The site on this DUF3572 domain-containing protein from Alphaproteobacteria posed an awkward chemical problem. At its middle lay a glycine- and alanine-rich stretch with few side-chain atoms to grip, flanked by helices that mixed greasy residues with acidic ones. The binder was an antibody Fv. Nothing here was measured: both the structures and the outcomes were computed predictions.

Target sequence: MNKRENAETLALQALGWLLGQEELLPQFLGATGAAPGDLPTLAAEAEFLGAVLDFLLTDDSMVMGFCDAQGLRYEVPMQARLLLPGGAGPHWT

Starting Fv: VH: QVQLVQSGAEVKKPGASVKVSCKASGYTFTSYNIHWVRQAPGQGLEWMGYIFINIRIAKYHQNFKDRVTMTRDTSISTAYMELSRLRSDDTAVYYCARPGDPLGSYGSLQYWGQGTTVTVSS VL: DIVMSQSPSSLSASVGDRVTITCKSSQSLYFSIVNKNVLAWYQQKPGKSPKLLIYWASNRASGVPDRFSGSGSGTDFTLTISSLQPEDFATYYCQQDYSGSTFGQGTKLEIK

Co-folded model of the target and the binder:
């Protein structure tokens, strides 16, 4: 599996973790504007998976909570973000 | 104060395209989606889709997905909706709208532009 | 698409009347993870943009008078105006935002 596919898998795991977080999921939906029923379709889009990690990375406690649940080192979500579209900053106008 | 200011009225012939602009102010433009909703004369509201401003994802209603493109220019805080292959039944007022704040009315359209009248006639 | 059906299509009433408008969705709008029904109500006057009245089925938007209330869950929703004022004569729309978005066809409220 290539590094991009590993980053997409990590972002899907982060989305799954957020779906179980009653306090965080409404904040994620509000920040992205995603309709709840569209999440399965959006989960196929690499740009949306980047947005999932962007949300996670806004708050150290979210990063720690996700990584602790998955047994990951805390730098892993940032590394995965860099491999997804938009990871080096905005490239759209 | 949050404002959405739209471009002026357009008159088009069938088969042409129209591009409506929506300039946002009073908030961080990249933090919220922009939705597009139209209303034919004497008819109800019809949702066309939305665009994520900070990423390159748009979700289009299936009735429009072959003819609509939603874009934005973050340098001037402006969203665009372009509808191609216009027909007479595309005559409508076109609105842009923004969701409410994340911990408030998220998923609901709290702020609306003034509307842009597009008339398609031969 | 989730189909939204409003009833009635039009309604005549007098100032001071209590009115109810119903909205039915073709599938449940209940989002169990946050325990909310993703349903909104809008008011629109001629020549003007729509105005958000109610979100999450029952929450009044900022600045909306308390004579407006929303209720319901799952597939059946109601907007109630407890005592009509002259400025309430308008068209009202429900909207689902659970998957994509769909508006009801509207209810025109006219002065009797």
């Amino acid at each position: 599996m290539n590094k991009r596919e590993n980053a997409e898998t990590l972002a899907l795991q982060a989305l799954g973790w957020l779906l179980g977080q009653e306090e965080l999921l409404p904040q994620f939906l509000g920040a992205t504007g995603a309709a709840p029923g569209d999440l399965p379709t959006l989960a196929a889009e690499a740009e949306f998976l980047g947005a999932v990690l962007d949300f996670l990375l806004t708050d150290d406690s979210m990063v720690m909570g996700f990584c602790d649940a998955q047994g990951l080192r805390y730098e892993v979500p940032m590394q995965a973000r860099l491999l997804l579209p938009g990871g080096a900053g905005p490239h759209w106008t | 104060q949050v404002q959405l200011v739209q471009s002026g009225a357009e008159v088009k012939k069938p088969g042409a395209s129209v591009k409506v602009s929506c300039k946002a102010s009073g908030y961080t433009f990249t933090s919220y989606n922009i939705h597009w909703v139209r209303q034919a004369p004497g008819q109800g509201l019809e949702w066309m889709g939305y665009i994520f401003i900070n990423i390159r994802i748009a979700k289009y209603h299936q009735n429009f997905k072959d003819r609509v493109t939603m874009t934005r220019d973050t340098s001037i805080s402006t969203a665009y909706m372009e509808l191609s292959r216009l027909r007479s039944d595309d005559t409508a007022v076109y609105y842009c709208a923004r969701p409410g704040d994340p911990l408030g009315s998220y998923g609901s359209l709290q702020y609306w532009g003034q509307g842009t009248t597009v008339t398609v006639s031969s | 698409d989730i189909v939204m059906s409003q009833s009635p299509s039009s309604l005549s009433a007098s100032v001071g009347d209590r009115v109810t408008i119903t909205c039915k969705s073709s599938q449940s709008l209940y989002f169990s993870i946050v325990n909310k029904n993703v349903l909104a109500w809008y008011q629109q006057k001629p020549g003007k943009s729509p105005k958000l009245l109610i979100y999450w089925a029952s929450n009044r938007a900022s600045g909306v008078p308390d004579r407006f209330s929303g209720s319901g869950s799952g597939t059946d929703f109601t907007l109630t105006i407890s005592s009509l004022q002259p400025e309430d004569f308008a068209t009202y729309y429900c909207q689902q935002d659970y998957s994509g978005s769909t508006f009801g066809q509207g209810t025109k409220l006219e002065i009797k």

Numbering runs sequentially along each chain, and binder residues are marked heavy or light. In the starting model, which served as the first lead, heavy CDR2 faced target T32, A34, D38 and residues from L42 to F48. Heavy CDR3 lay near target G30, light CDR1 covered the patch around target L25 and P36, and light CDR3 met target G37 and D38.

## Variant 1: heavy I57M + light S99N

Taken together, heavy I57M + light S99N were predicted to weaken binding relative to the start. Heavy I57 had rested against target E45, while light S99 had touched target G37 and hydrogen-bonded to D38. The variant could not be placed reliably, and neither substitution could be blamed separately.

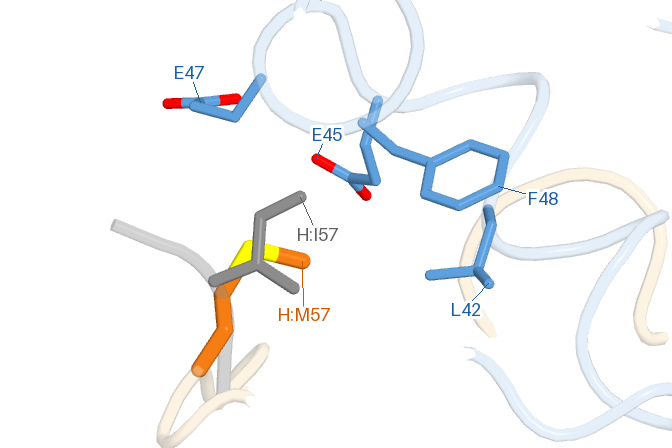
Heavy I57M is shown with the old side chain gray, the new one orange, and target L42, E45, E47 and F48 blue. Throughout, dashed lines are the polar contacts of just the one model drawn; only those that persist from model to model count as bonds in the text.

## Variant 2: heavy R56H

Heavy R56H made no real difference to modelled binding. This CDR2 arginine had only grazed target E47, and the histidine variant formed a backbone hydrogen bond with that residue. The side chain probably contributed little either way, and arginine stayed.

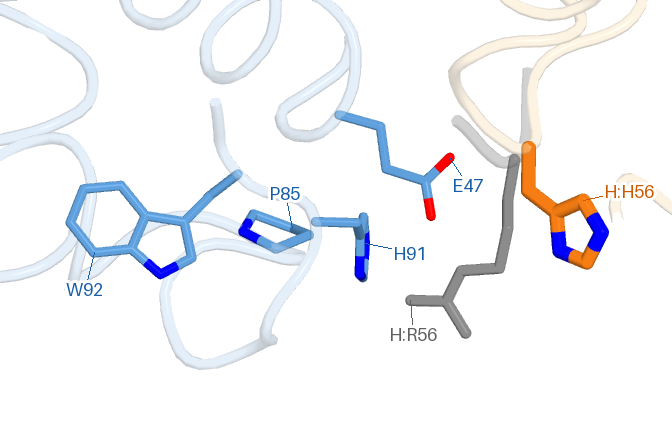
Heavy R56H is shown with target E47, P85, H91 and W92.

## Variant 3: heavy Y50F

Here's what heavy Y50F did: it sharply lowered predicted affinity. The CDR2 tyrosine had hydrogen-bonded to target D38, and with phenylalanine no dependable pose emerged. Since only the hydroxyl was removed, its bond to the carboxylate looked like an anchor for the interface.

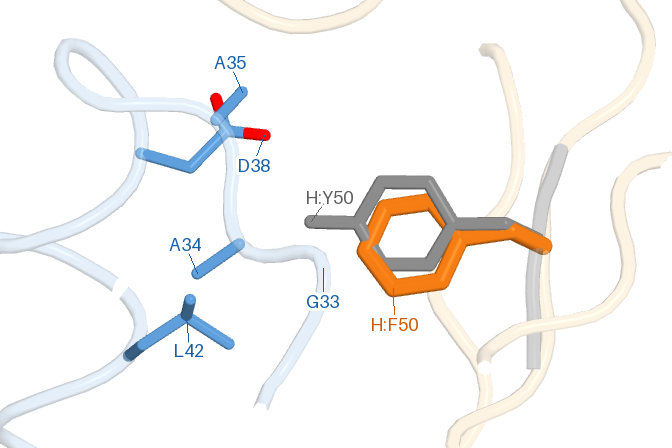
Heavy Y50F is laid onto the earlier design's pose beside target G33, A34, A35, D38 and L42.

## Variant 4: light S99E

On its own, light S99E was expected to bind less tightly than the current lead. Serine had sat against target G37 and hydrogen-bonded to D38. Glutamate would replace that donor with a negative charge beside an aspartate, a plausible penalty, although the pose was too uncertain to confirm it.

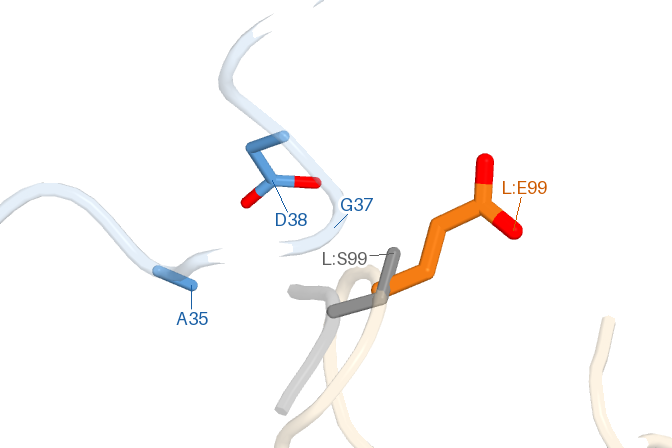
Light S99E is shown near target A35, G37 and D38.

## Variant 5: light V38Y + Y98R

Light V38Y + Y98R made the Fv bind far better in the prediction, and the pair became the current lead. In CDR1, light V38 had scarcely reached target P36, whereas tyrosine packed against it. In CDR3, light R98 gave up the old tyrosine's packing on target P36 and G37 but kept the backbone-to-backbone hydrogen bond with G37.

Elsewhere, heavy Y50 gained a hydrogen bond to the target A35 backbone, and heavy I55 reached target A51. Packing was lost between heavy N33 and target G33 and between light I33 and target L19, as was light S99's bond to target D38. Aromatic rings pair well with proline, so covering it from a new direction may have helped, but neither substitution was tested alone.

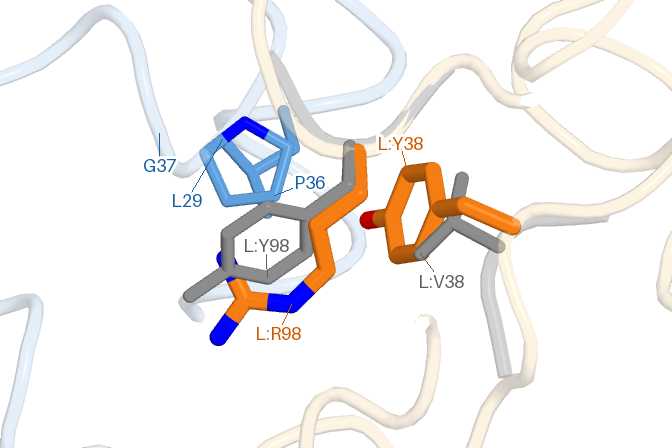
Light V38Y + Y98R are shown with target L29, P36 and G37.

## Variant 6: heavy Y50K

Heavy Y50K caused a large drop in computed affinity. The tyrosine now bonded to both target D38 and the A35 backbone, and lysine gave no trustworthy pose. A positive charge might seem a natural partner for aspartate, but a flexible chain apparently could not replace a hydroxyl held on a rigid ring.

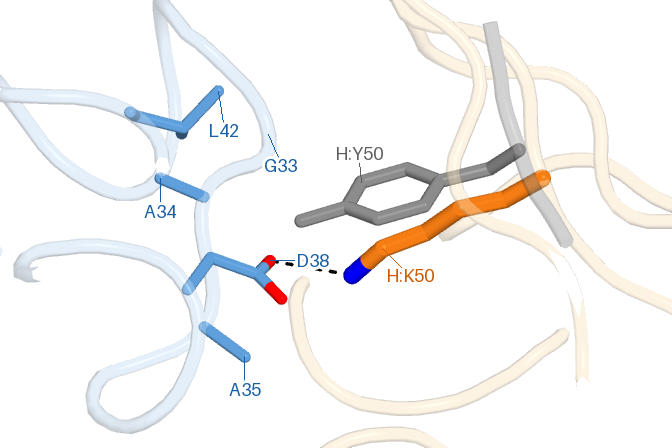
Heavy Y50K is shown beside target G33, A34, A35, D38 and L42.

## Variant 7: light G100S

Taken alone, light G100S was predicted to bind about as tightly as the current lead, and it was not kept. Both residues hydrogen-bonded to target D38 through their backbone, which probably explained why adding a small side chain mattered so little.

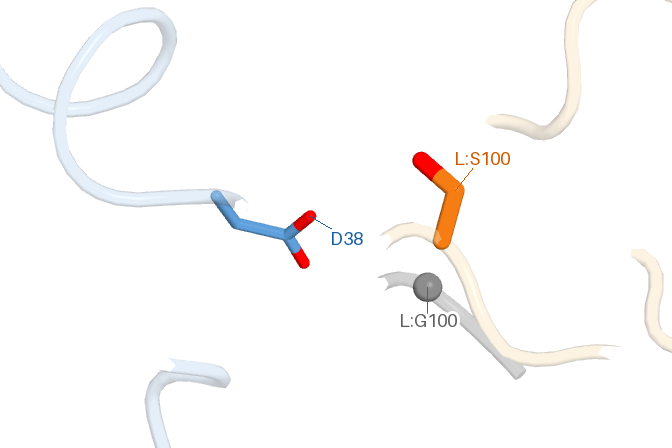
Light G100S is shown next to target D38.

## Variant 8: light S99E

Light S99E, now on the current lead, left predicted binding essentially unchanged, so serine stayed. Glutamate kept the contact with target G37, though light F31 lost touch with target L29. Unlike in variant 4, the serine had no bond to target D38 to lose, which may be why the same substitution fared differently.

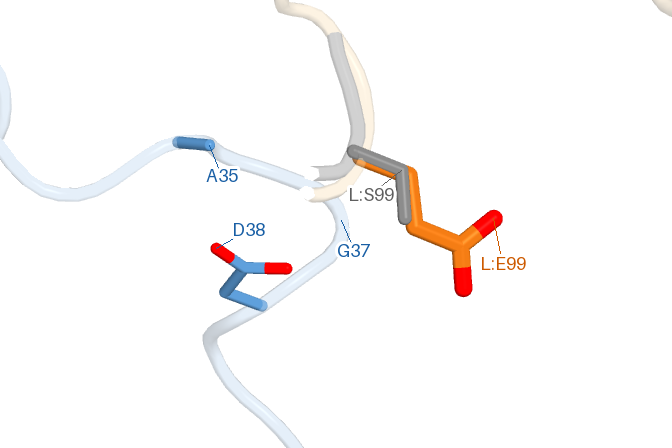
Light S99E is shown with target A35, G37 and D38.

## Variant 9: light V34W

Here's what light V34W did: it cut modelled affinity severely. The CDR1 valine had nestled against target L25 and P26, and the tryptophan variant found no convincing placement. The likeliest reading was that an indole was too bulky for this close approach to the helix.

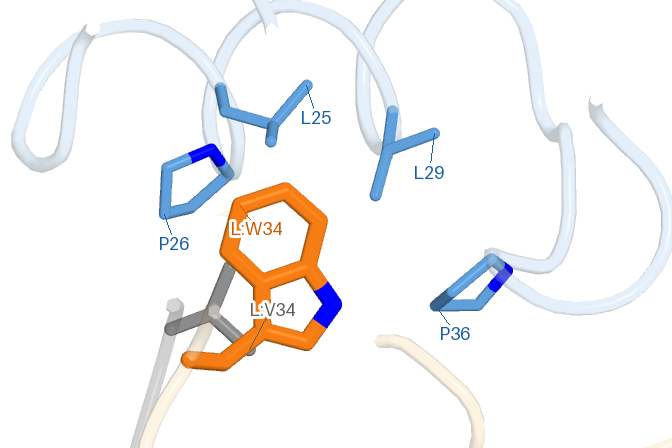
Light V34W is shown with target L25, P26, L29 and P36.

## Variant 10: heavy Y50M

By itself, heavy Y50M was expected to bind less tightly than the current lead. Methionine merely brushed target G33, making neither of tyrosine's bonds to target A35 and D38, and heavy N33 lost its bond to the target G33 backbone. Hydrophobic bulk seemed a poor substitute for a polar tip.

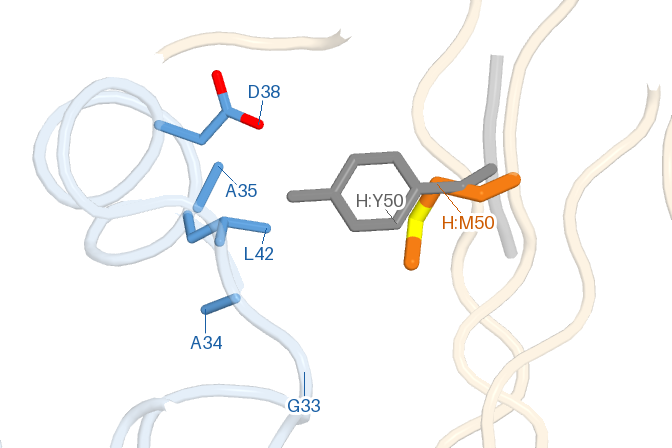
Heavy Y50M is shown near target G33, A34, A35, D38 and L42.

## Variant 11: heavy F52L

Heavy F52L made predicted binding far worse. The CDR2 phenylalanine had spanned target T32, A34, L42 and F48, while leucine yielded no reliable pose. Leucine is also greasy, so the ring's breadth and flatness probably mattered here.

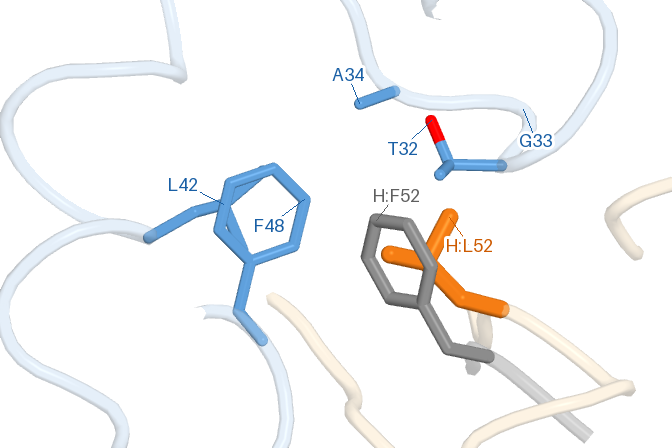
Heavy F52L is shown among target T32, G33, A34, L42 and F48.

## Variant 12: heavy Y50N

Heavy Y50N lowered computed affinity steeply. No credible pose replaced the one in which tyrosine bridged target A35 and D38. Asparagine can donate hydrogen bonds, but it was presumably too short to deliver them there.

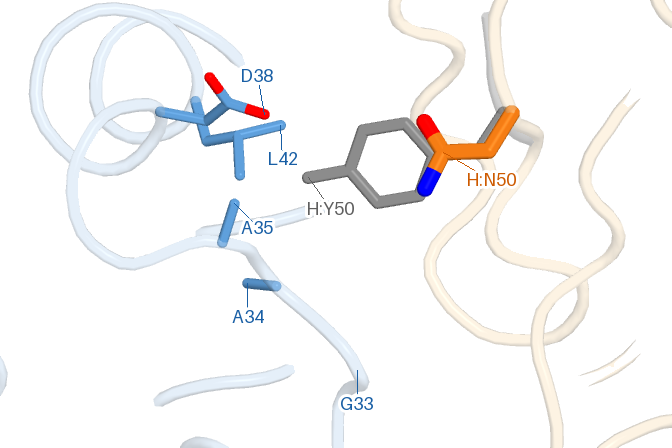
Heavy Y50N is laid onto the earlier design's pose with target G33, A34, A35, D38 and L42.

## Variant 13: heavy Y50T

Taken alone, heavy Y50T was predicted to bind more weakly than the current lead. Threonine made no lasting target contact, and light F31 slipped off target L29. A hydroxyl so near the backbone apparently could not reach tyrosine's partners. The contacts did not explain why threonine and methionine cost less than the other replacements.

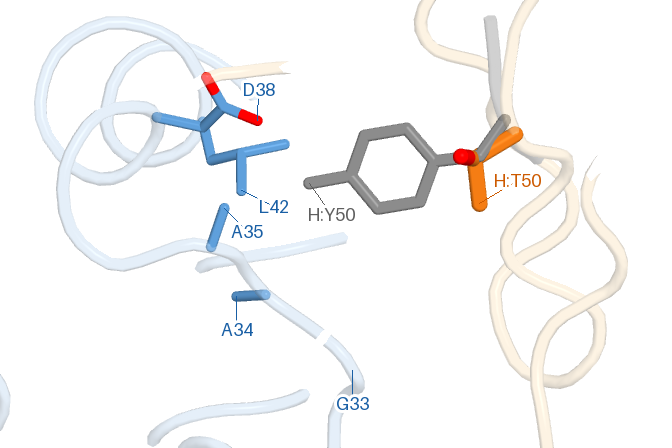
Heavy Y50T is shown with target G33, A34, A35, D38 and L42.

## Variant 14: light V34T + R98Y

Light V34T + R98Y made modelled binding worse. Light T34 kept valine's contact with target P26 but lost L25, while light Y98 regained packing on target P36 and G37 and kept the backbone bond.

Heavy N33 again touched target G33, light I33 again reached target L19, and heavy Y106 bonded to the target G30 backbone, but light F31 lost target L29. Poorer cover of target L25 and L29 may have outweighed the gains, or the arginine's charge may have suited this acidic target. The pairing left that unresolved.

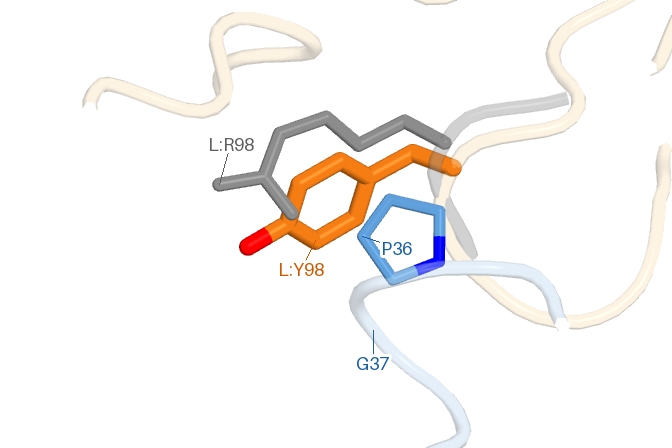
Light R98Y is shown with target P36 and G37.

## Variant 15: light I33L

Here's what light I33L did: it raised predicted affinity, and it was carried into the current lead. Both isomers packed against target L25, while heavy F52 lost its contact with target T32 and light F31 its contact with target L25. Leucine's branching may have fitted the helix better, but the contacts did not account for the gain.

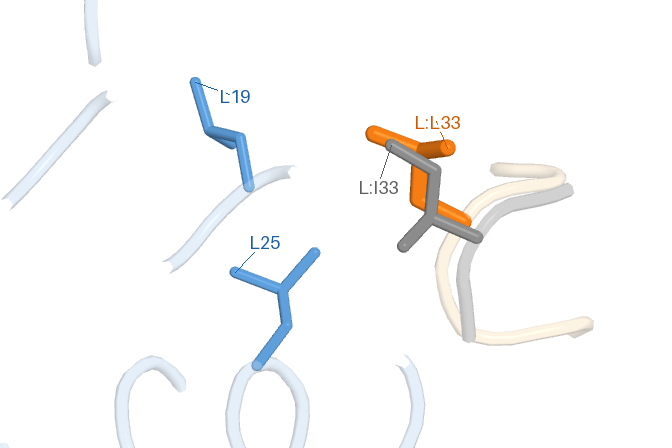
Light I33L is shown near target L19 and L25.

## Variant 16: light D97H

Added alone, light D97H was predicted to bind more tightly than the current lead, and it was kept. The CDR3 aspartate had only skimmed target A35 and P36. Histidine lay against target A35 and hydrogen-bonded to the G33 backbone, plausibly because it could donate to a carbonyl as a charged aspartate could not.

Heavy Y50 also gained packing on target A34, heavy F52 exchanged target F48 for T32, and light S99 left target G37.

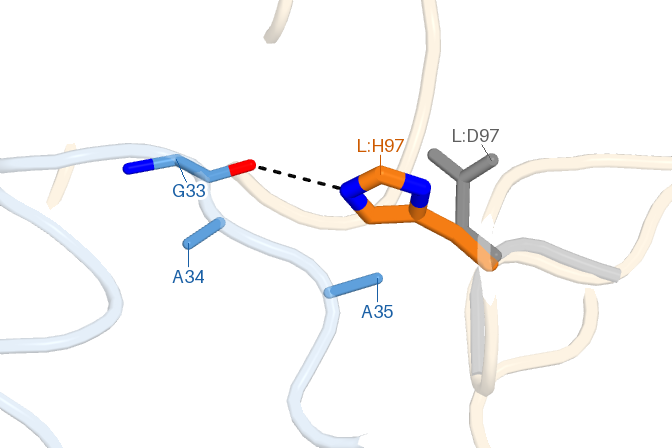
Light D97H is shown beside target G33, A34 and A35.

## What the predictions favored

The best design overall carried light I33L + V38Y + D97H + Y98R. It had a confidently modelled interface and was predicted to bind far better than the start.

Final Fv: VH: QVQLVQSGAEVKKPGASVKVSCKASGYTFTSYNIHWVRQAPGQGLEWMGYIFINIRIAKYHQNFKDRVTMTRDTSISTAYMELSRLRSDDTAVYYCARPGDPLGSYGSLQYWGQGTTVTVSS VL: DIVMSQSPSSLSASVGDRVTITCKSSQSLYFSLVNKNYLAWYQQKPGKSPKLLIYWASNRASGVPDRFSGSGSGTDFTLTISSLQPEDFATYYCQQHRSGSTFGQGTKLEIK

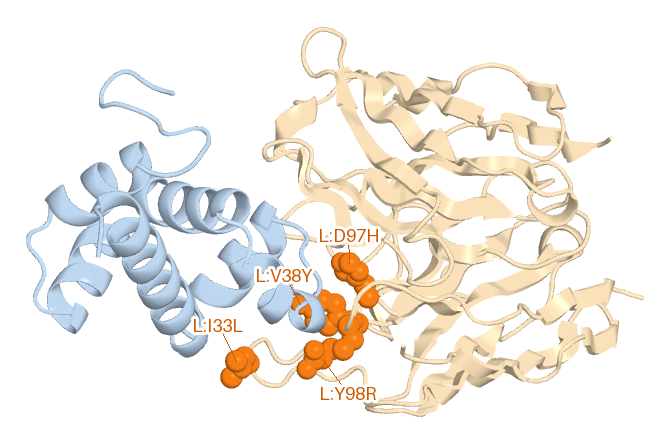
The final complex is shown with the target pale blue, the binder pale orange, and side chains that differ from the start as orange spheres.

The predictions favored hydrogen bonds to the target's exposed backbone and D38, surrounded by well-fitted hydrophobic packing. Heavy position 50 needed tyrosine, which outperformed every replacement tried, and heavy 52 preferred an aromatic ring against target T32, A34 and L42. Histidine at light 97 joined heavy N33 in bonding to the target G33 backbone.

Around target L25 and P26, modest aliphatic side chains did best, with leucine at light 33 and valine at light 34. Light Y38 and R98 were favored as a pair at target P36 and G37. Heavy 56 and light 100 tolerated the substitutions tried, as did light 99 once its bond to target D38 was gone.

The models argued against removing or shortening the reach of the heavy Y50 hydroxyl, trading heavy F52 for a smaller aliphatic residue, putting a bulky ring at light 34, or placing an acid where a side chain donated a hydrogen bond to target D38.